Shaping a nanobody against a DUF3859 domain

The target is a DUF3859 domain-containing protein from Bacteroidia, possibly just one domain of it: MRRKNPIFKIYSYGEYSRWNRESKEIPKILNFTTTIEAEIGTEFGYVLHIKNGKSENIKYKIEHPPFKNENGEIVPPFEGWEFIRTNDYRFYLGDCIWEPLEDKLGDWELTTYHNGKAVAKKLFKVVKKEN

The starting binder is a nanobody of 124 residues: QVQLQESGGGLEQAGDSLRLSCAASGLTFGNFPMGWFRQAPGKEREFVAYISPSGGNTYYTNSVKGRFTISRDNAKNTVYLQMNSLKPEDTAVYYCARSPYFSYSPPAEYYDYWGQGTQVTVSS

This is the structural model for those sequences.
């Protein structure tokens, strides 16, 4: 029996193409950067390449500036999980900037966890795109 | 083929309760946020509720907060909307939707799969 520990590596990070609603493929990398010059619709994050992880679970967290929901409550960090279906797997963790732009500016920290340990982390600084 | 199907709509009286369900075929919900939207006659579709992939984070539009509860059962691949203290203003077609983004996203254009809708009618 051949058993190998899962390997996690950030494959790409930065600004990505907009999500194609007709395709389930990972967005395409446009610009490798941790400073995101954003406008409404800007897609950013990282692609995590996972080897030897078939049947494992990962959890993720997106920490963001303290913007508020429609009820005036500060929105807590976004979180979720992903099931790894193959031993050569690519996972996109990212977000798309929505209105209003101004309260999305600042630090965004994207973290992926496996078995309670951070296996990928990236800090992005989102700034307003200028002319 | 991916399908989202709402069920549980109907005719209710003000003050009644109703539970909507949204089931998927060909897709698991567990990796994706889900939302409920509604569209009243002559009005634009509006955001109602959001739930994170784990179910740990929920958000509601002001007019339903305290009365509606969104929940999910990932083992059954189903999202629910429990609607208590119904008002005539809640009359609408209710849609469930899936977001490919991990963040809370109220605008409808950030959702990529939609159900067919279920009618909820509340009389006074």
């Amino acid at each position: 029996m051949r058993r190998k520990n899962p390997i996690f590596k950030i494959y790409s990070y930065g600004e990505y193409s907009r999500w194609n609603r007709e395709s389930k493929e990972i967005p395409k990398i446009l610009n490798f950067t941790t400073t995101i010059e954003a406008e409404i619709g800007t897609e950013f994050g990282y692609v995590l390449h996972i080897k030897n992880g078939k049947s494992e679970n990962i959890k993720y967290k997106i920490e963001h500036p303290p913007f508020k929901n429609e009820n005036g409550e500060i929105v807590p960090p976004f979180e979720g999980w992903e099931f790894i279906r193959t031993n050569d797997y690519r996972f996109y963790l990212g977000d798309c900037i929505w209105e209003p732009l101004e309260d999305k500016l600042g630090d965004w920290e994207l973290t992926t966890y496996h078995n309670g340990k951070a296996v990928a982390k990236k800090l992005f600084k989102v700034v307003k795109k200028e002319n | 083929q991916v399908q989202l199907q709402e069920s549980g709509g109907g005719l209710e009286q003000a003050g009644d309760s109703l539970r909507l369900s949204c089931a998927a075929s060909g897709l698991t919900f567990g990796n994706f946020p889900m939302g409920w939207f509604r569209q009243a006659p002559g009005k634009e579709r509006e955001f109602v509720a959001y739930i994170s992939p784990s179910g740990g984070n929920t958000y509601y539009t002001n007019s339903v907060k305290g009365r509606f509860t969104i929940s999910r059962d990932n083992a059954k691949n189903t999202v629910y909307l429990q609607m208590n203290s119904l008002k005539p203003e809640d009359t609408a077609v209710y849609y469930c939707a899936r977001s490919p983004y991990f963040s809370y996203s109220p605008p409808a254009e950030y959702y990529d799969y939609w159900g067919q809708g279920t009618q909820v009618t509340v009389s006074s």

The target site combines strands, which carry Y60, I62, F78, W81 and D95, with loops that include W19, R21, K24, N69 to N71 and W98. Residues are numbered sequentially along each chain, without an antibody numbering scheme. All structures and binding effects described here are computed, and none has been measured.

Each step mutates the reference, meaning the best design so far, and is compared with it. The first reference is the starting nanobody, which the model cannot place reliably on the target.

What happens when the binder changes from T to D at position 28, in CDR1? T28 has no dependable contacts to begin with. Predicted binding is weaker, and the mutation is dropped. The added negative charge leaves the placement uncertain, so no contact explains the decline.

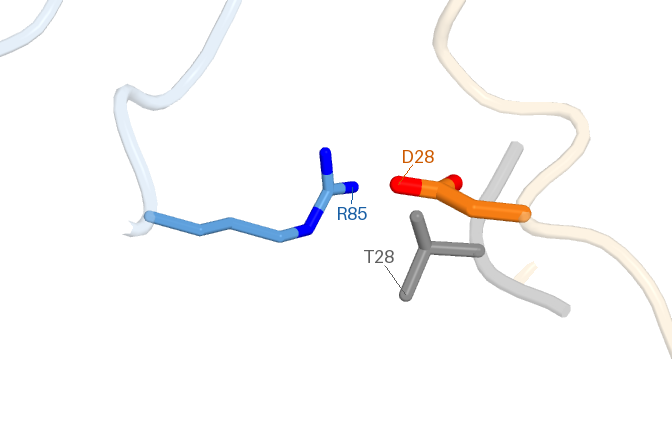
T to D at position 28 is shown with target R85, with the old side chain in gray, the new one in orange and target residues in blue. In every panel, a dashed line is a polar contact in that particular model; some don't hold up in repeat predictions, and the text doesn't count them.

How does N to Y at position 31, also in CDR1, fare? The partners of the small, polar N31 are unknown. The variant is expected to be a weaker binder and is set aside. Tyrosine offers a broad ring for packing, but the nanobody still has no settled position.

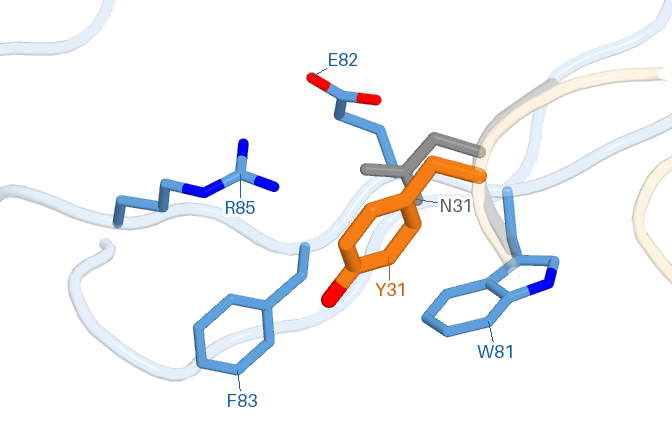
N to Y at position 31 is shown with target W81, E82, F83 and R85.

What about F to M at position 102, in CDR3? F102 cannot be assigned a partner either. The modelled interaction gets weaker, so phenylalanine stays. Replacing its ring with a flexible hydrophobic chain yields no trustworthy complex from which to read a reason.

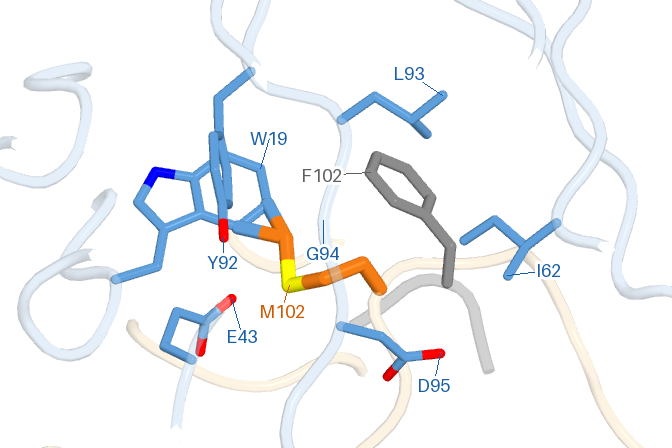
F to M at position 102 is shown with target W19, I62 and Y92 to D95.

What does N to Q at position 31 do? This lengthens a side chain with no established contacts while keeping its amide. It is expected to reduce affinity and is not kept. The placement remains unresolved, and it is unclear why asparagine does better than both glutamine and tyrosine.

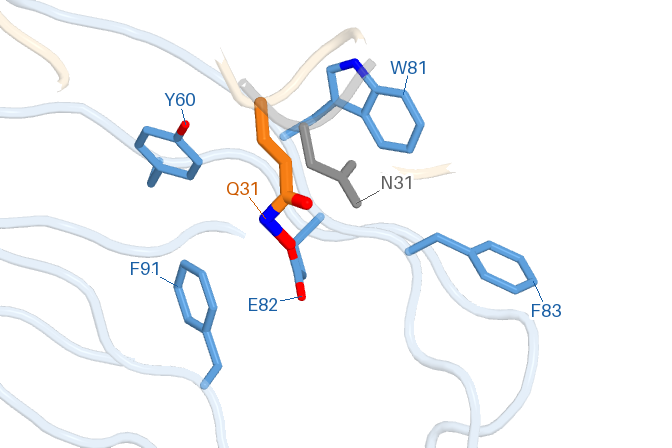
N to Q at position 31 is shown with target Y60, W81, E82, F83 and F91.

What follows from P to R at position 53, in CDR2, together with S to G at position 103, in CDR3? Neither original residue has a reliable partner in the reference. Predicted binding is reduced, and the pair is discarded. Both mutations can loosen a loop, but the complex is still undefined and their effects cannot be separated.

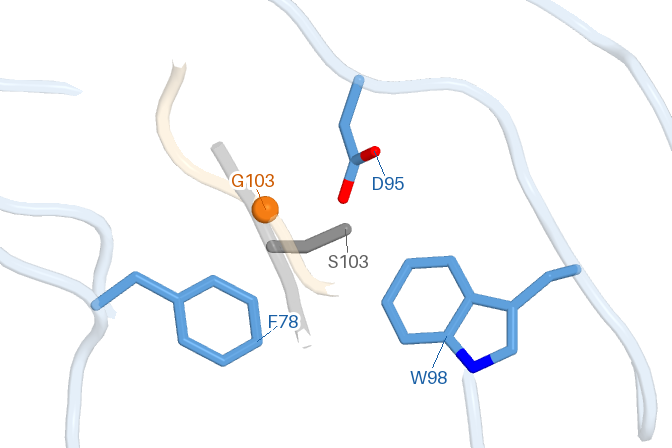
S to G at position 103 is shown with target F78, D95 and W98.

How does the binder respond to F to P at position 102? The phenylalanine still has no known contacts. Predicted binding is much stronger, and this design becomes the reference. The nanobody now takes a well-defined position, with P102 resting against target Y60 and I62. Proline is compact and restricts the backbone, so it probably holds CDR3 in a shape that fits this hydrophobic patch, which neither phenylalanine nor methionine achieves.

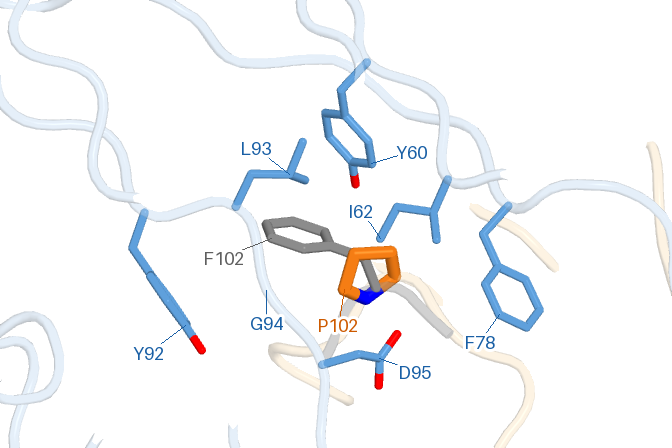
F to P at position 102 is shown with target Y60, I62, F78 and Y92 to D95.

What comes of P to G at position 53 combined with D to S at position 112, in CDR3? The binder's P53 only grazes target E79 and W81, while D112 lies against target R21. The variant is expected to be a far weaker binder and is rejected. The model can no longer place it with confidence. A more flexible CDR2, the loss of a negative charge beside R21, or both could be responsible.

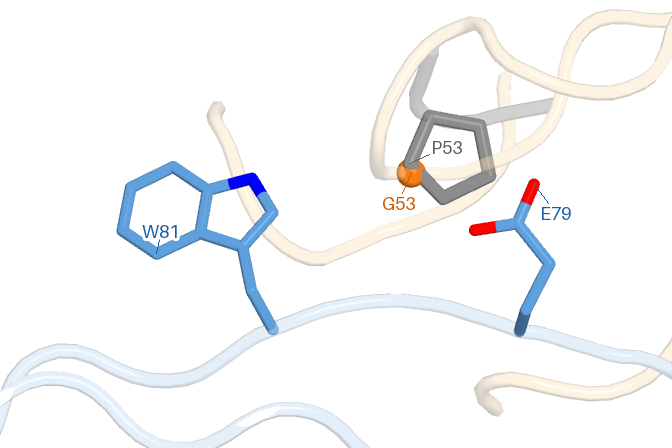
P to G at position 53 is shown with target E79 and W81.

Does P to L at position 106 suit CDR3? The binder's P106 sits against target W98. Predicted binding is weaker, so proline remains. Leucine still touches W98, and the binder's Y104 gains contact with target V75. However, the binder's Y110 loses its packing on W98 and its hydrogen bond to the backbone of target I97. Proline may therefore help to position the residues further along the loop.

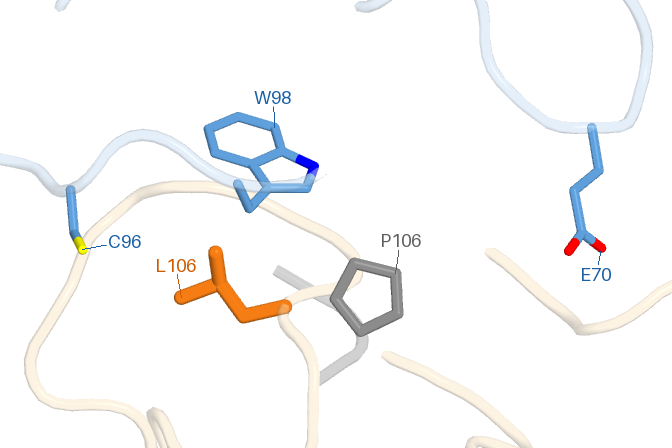
P to L at position 106 is shown with target E70, C96 and W98.

And what of the neighboring mutation, P to F at position 107? This proline also leans on target W98. The modelled interaction gets much weaker, and the mutation is dropped. Phenylalanine keeps the W98 contact and reaches target E99 too, so the contacts alone do not explain the loss. One possibility is that the loop depends on proline's stiffness more than it benefits from a larger ring.

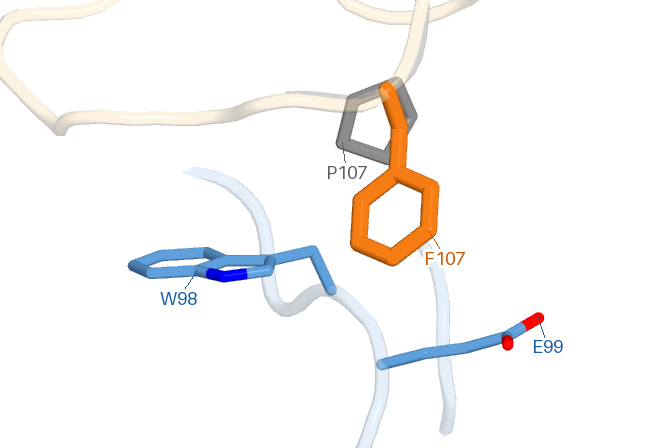
P to F at position 107 is shown with target W98 and E99.

What is the effect of S to L at position 103? The binder's S103 fits against target F78 and W98 and hydrogen bonds to target D95 through both its backbone and its side chain. The mutation is expected to reduce affinity sharply and is not kept. The complex loses its clear arrangement. Leucine has no hydroxyl to offer D95 and is probably too bulky for the space beside the aromatic rings.

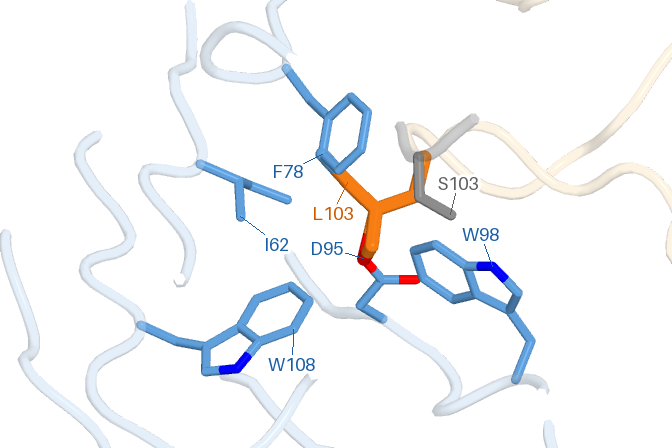
S to L at position 103 is shown with target I62, F78, D95, W98 and W108.

How does Y to E at position 113, at the end of CDR3, turn out? The binder's Y113 makes a hydrogen bond to target K24. Predicted binding is reduced, and tyrosine stays. Glutamate forms a salt bridge with K24, but the binder's Y104 loses contact with target N69. A charge pair exposed to water often gains little, and here it may not make up for whatever support the tyrosine ring gives the loop.

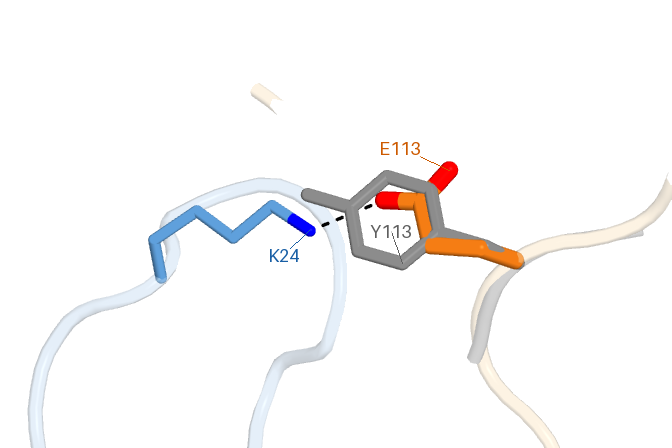
Y to E at position 113 is shown with target K24.

What happens with N to Y at position 57, in CDR2, alongside Y to F at position 101, in CDR3? The binder's N57 just brushes target P76. Its Y101 packs against target W19, E43, D95 and C96 and hydrogen bonds to E43. The variant is expected to be a stronger binder, and both mutations enter the reference.

Y57 now lies on target V75 and P76 and hydrogen bonds to target N69, while F101 keeps the old packing without the bond to E43. Elsewhere, the binder's Y104 reaches target V75 and its D112 reaches target W19, though its Y110 loses the bond to target I97. Fuller coverage of the target loop is a plausible source of the gain, but neither mutation is tested alone.

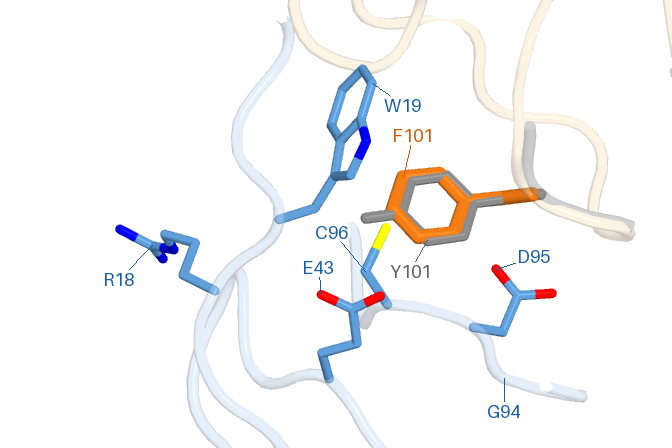
Y to F at position 101 is shown with target W19, E43, D95 and C96.

What does P to K at position 102 bring? The binder's proline is in contact with target Y60 and I62. Predicted binding is far weaker, so P102 stays. Lysine touches target Y60 and F78 but leaves I62. The binder's F101 also loses contact with target D95, and its E109 and Y111 lose their backbone hydrogen bonds to target R21. A flexible, charged chain probably suits this hydrophobic patch poorly and lets CDR3 shift.

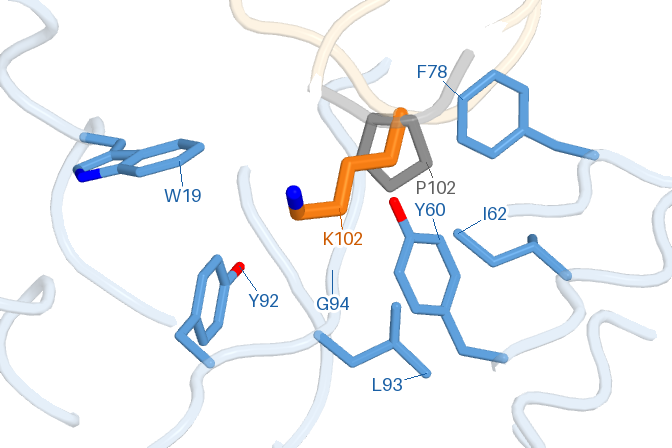
P to K at position 102 is shown with target Y60, I62 and F78.

How does S to N at position 103 fare when paired with Y to E at position 111, also in CDR3? The binder's S103 bonds to target D95 while touching F78 and W98, and the backbone of its Y111 bonds to target R21. The modelled interaction gets much weaker, and both mutations are dropped. No dependable placement remains. Asparagine, like leucine, may be too large at 103, although the loss of the ring at 111 could matter as well.

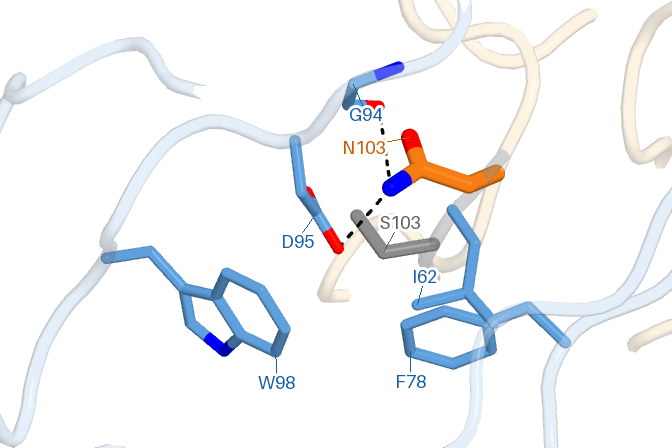
S to N at position 103 is shown with target I62, F78, D95 and W98.

What results from Y to S at position 59, in CDR2? The binder's Y59 presses against target N69 and E70. Predicted binding is improved, and the reference takes on the mutation. Serine only skims target N69 and N71, but the nearby framework gains hydrogen bonds: binder N62 to the backbone of target E70, and binder N62 and K65 to target N71. Removing the bulky ring seems to let this polar target loop settle against the framework.

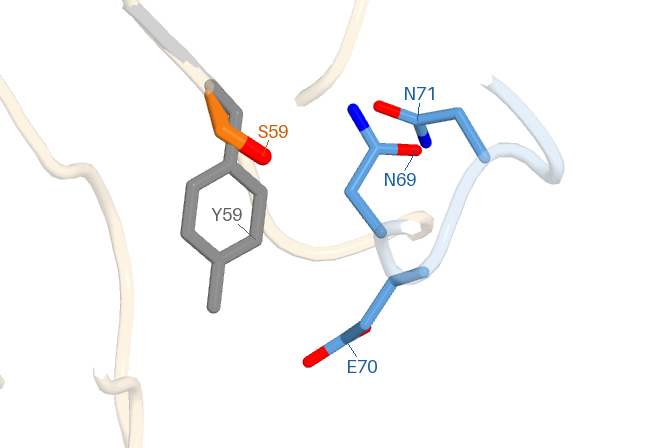
Y to S at position 59 is shown with target N69, E70 and N71.

What about Y to L at position 104 with A to F at position 108, both in CDR3? The binder's Y104 rests on target N69 and V75, and its A108 has only a glancing contact with target R21. The pair is expected to reduce affinity greatly and is discarded.

L104 keeps the old partners and adds target F78, whereas F108 finds no stable partner. The binder's P100 gains a backbone bond to target R21, and its P102 reaches target F78 and D95. Yet its N31 leaves target W81, and its T61 and the backbone of its N62 lose hydrogen bonds to target E70. Either mutation may shift the nanobody at the expense of these outer contacts.

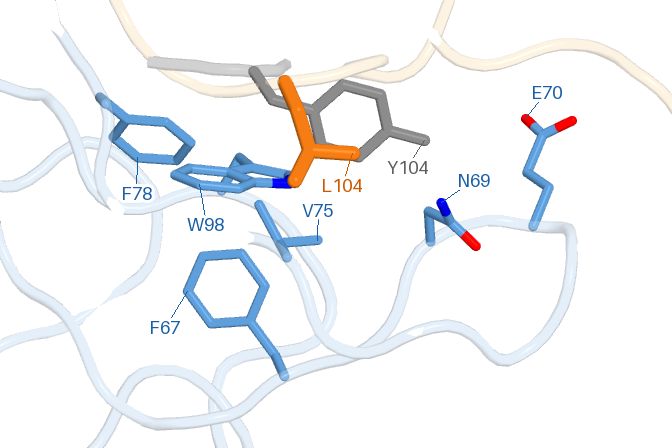
Y to L at position 104 is shown with target N69, V75 and F78.

How does E to Q at position 109, in CDR3, affect the complex? The binder's E109 bonds to target R21 through its backbone, and its negative charge sits near the similarly charged target E99. The variant is expected to be a much weaker binder, so glutamate stays. Q109 holds no lasting contact, and the binder's T61 and N62 lose hydrogen bonds to target E70, although its P102 gains contact with target G94. Attraction to R21 may matter more than repulsion from E99.

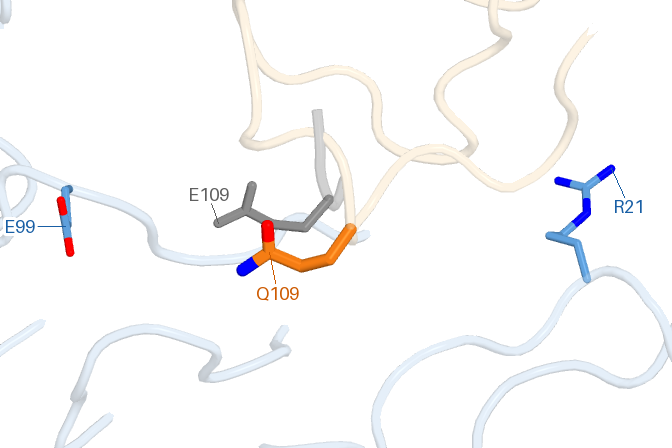
E to Q at position 109 is shown with target R21 and E99.

What does E to D at position 109 do? It shortens the same acidic residue, which bonds to target R21 and lies near target E99. Predicted binding is essentially unchanged, and the reference keeps glutamate. Aspartate retains the backbone bond and adds a salt bridge with R21, while the backbone of the binder's own Y60 bonds to target N71. These additions bring no clear gain, but the contrast with glutamine suggests that charge matters more than length here.

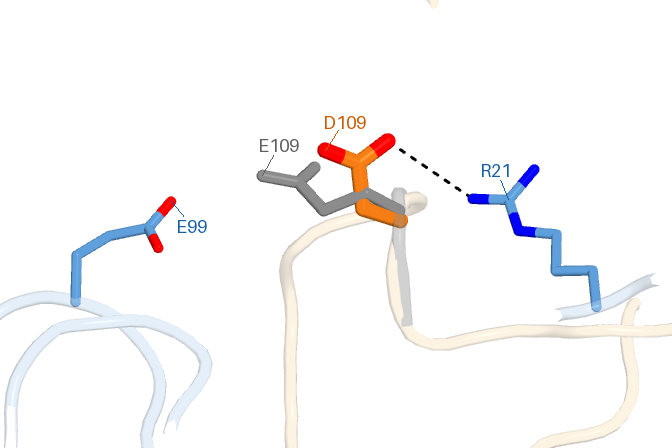
E to D at position 109 is shown with target R21 and E99.

The best design overall carries N to Y at position 57, Y to S at position 59, Y to F at position 101 and F to P at position 102. It has a confidently modelled interface and is expected to be a far stronger binder than the start: QVQLQESGGGLEQAGDSLRLSCAASGLTFGNFPMGWFRQAPGKEREFVAYISPSGGYTSYTNSVKGRFTISRDNAKNTVYLQMNSLKPEDTAVYYCARSPFPSYSPPAEYYDYWGQGTQVTVSS

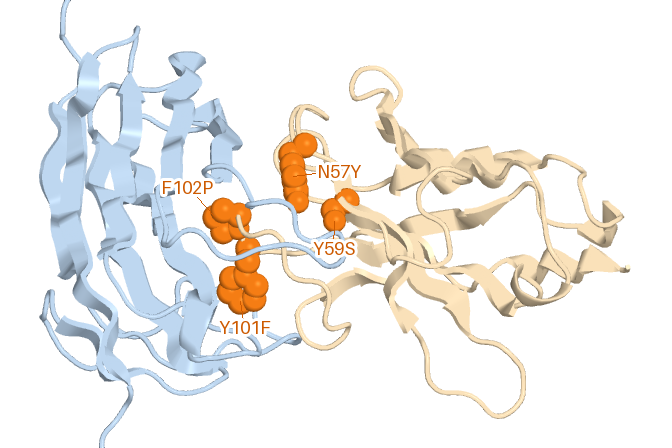
The final complex is shown with the target in pale blue, the binder in pale orange and the side chains that differ from the start as orange spheres.

For this target, the predictions favor an interface built around a firmly shaped CDR3. They favor a compact, rigid proline at binder position 102 against target Y60 and I62, and a small serine at 103 that bonds to target D95. Beside target W98, they prefer prolines at 106 and 107, and near target R21 they prefer an acidic residue of either length at 109. The best design also has aromatic rings at 101, against target W19 and C96, and at 104 and 110, against target V75 and W98 respectively, though their individual contributions are not isolated.

Outside CDR3, the predictions favor a small residue at binder position 59, which appears to help framework residues T61, N62 and K65 engage target E70, N71 and E73. Tyrosine at 57, favored as part of a pair, covers target V75 and P76, and the binder's G30 and N31 meet target W81 and E82. The predictions argue against replacing the CDR3 prolines with larger residues, enlarging S103, neutralizing 109 or trading the tyrosine at 113 for a salt bridge. A new contact is best judged alongside what happens to the rest of the interface.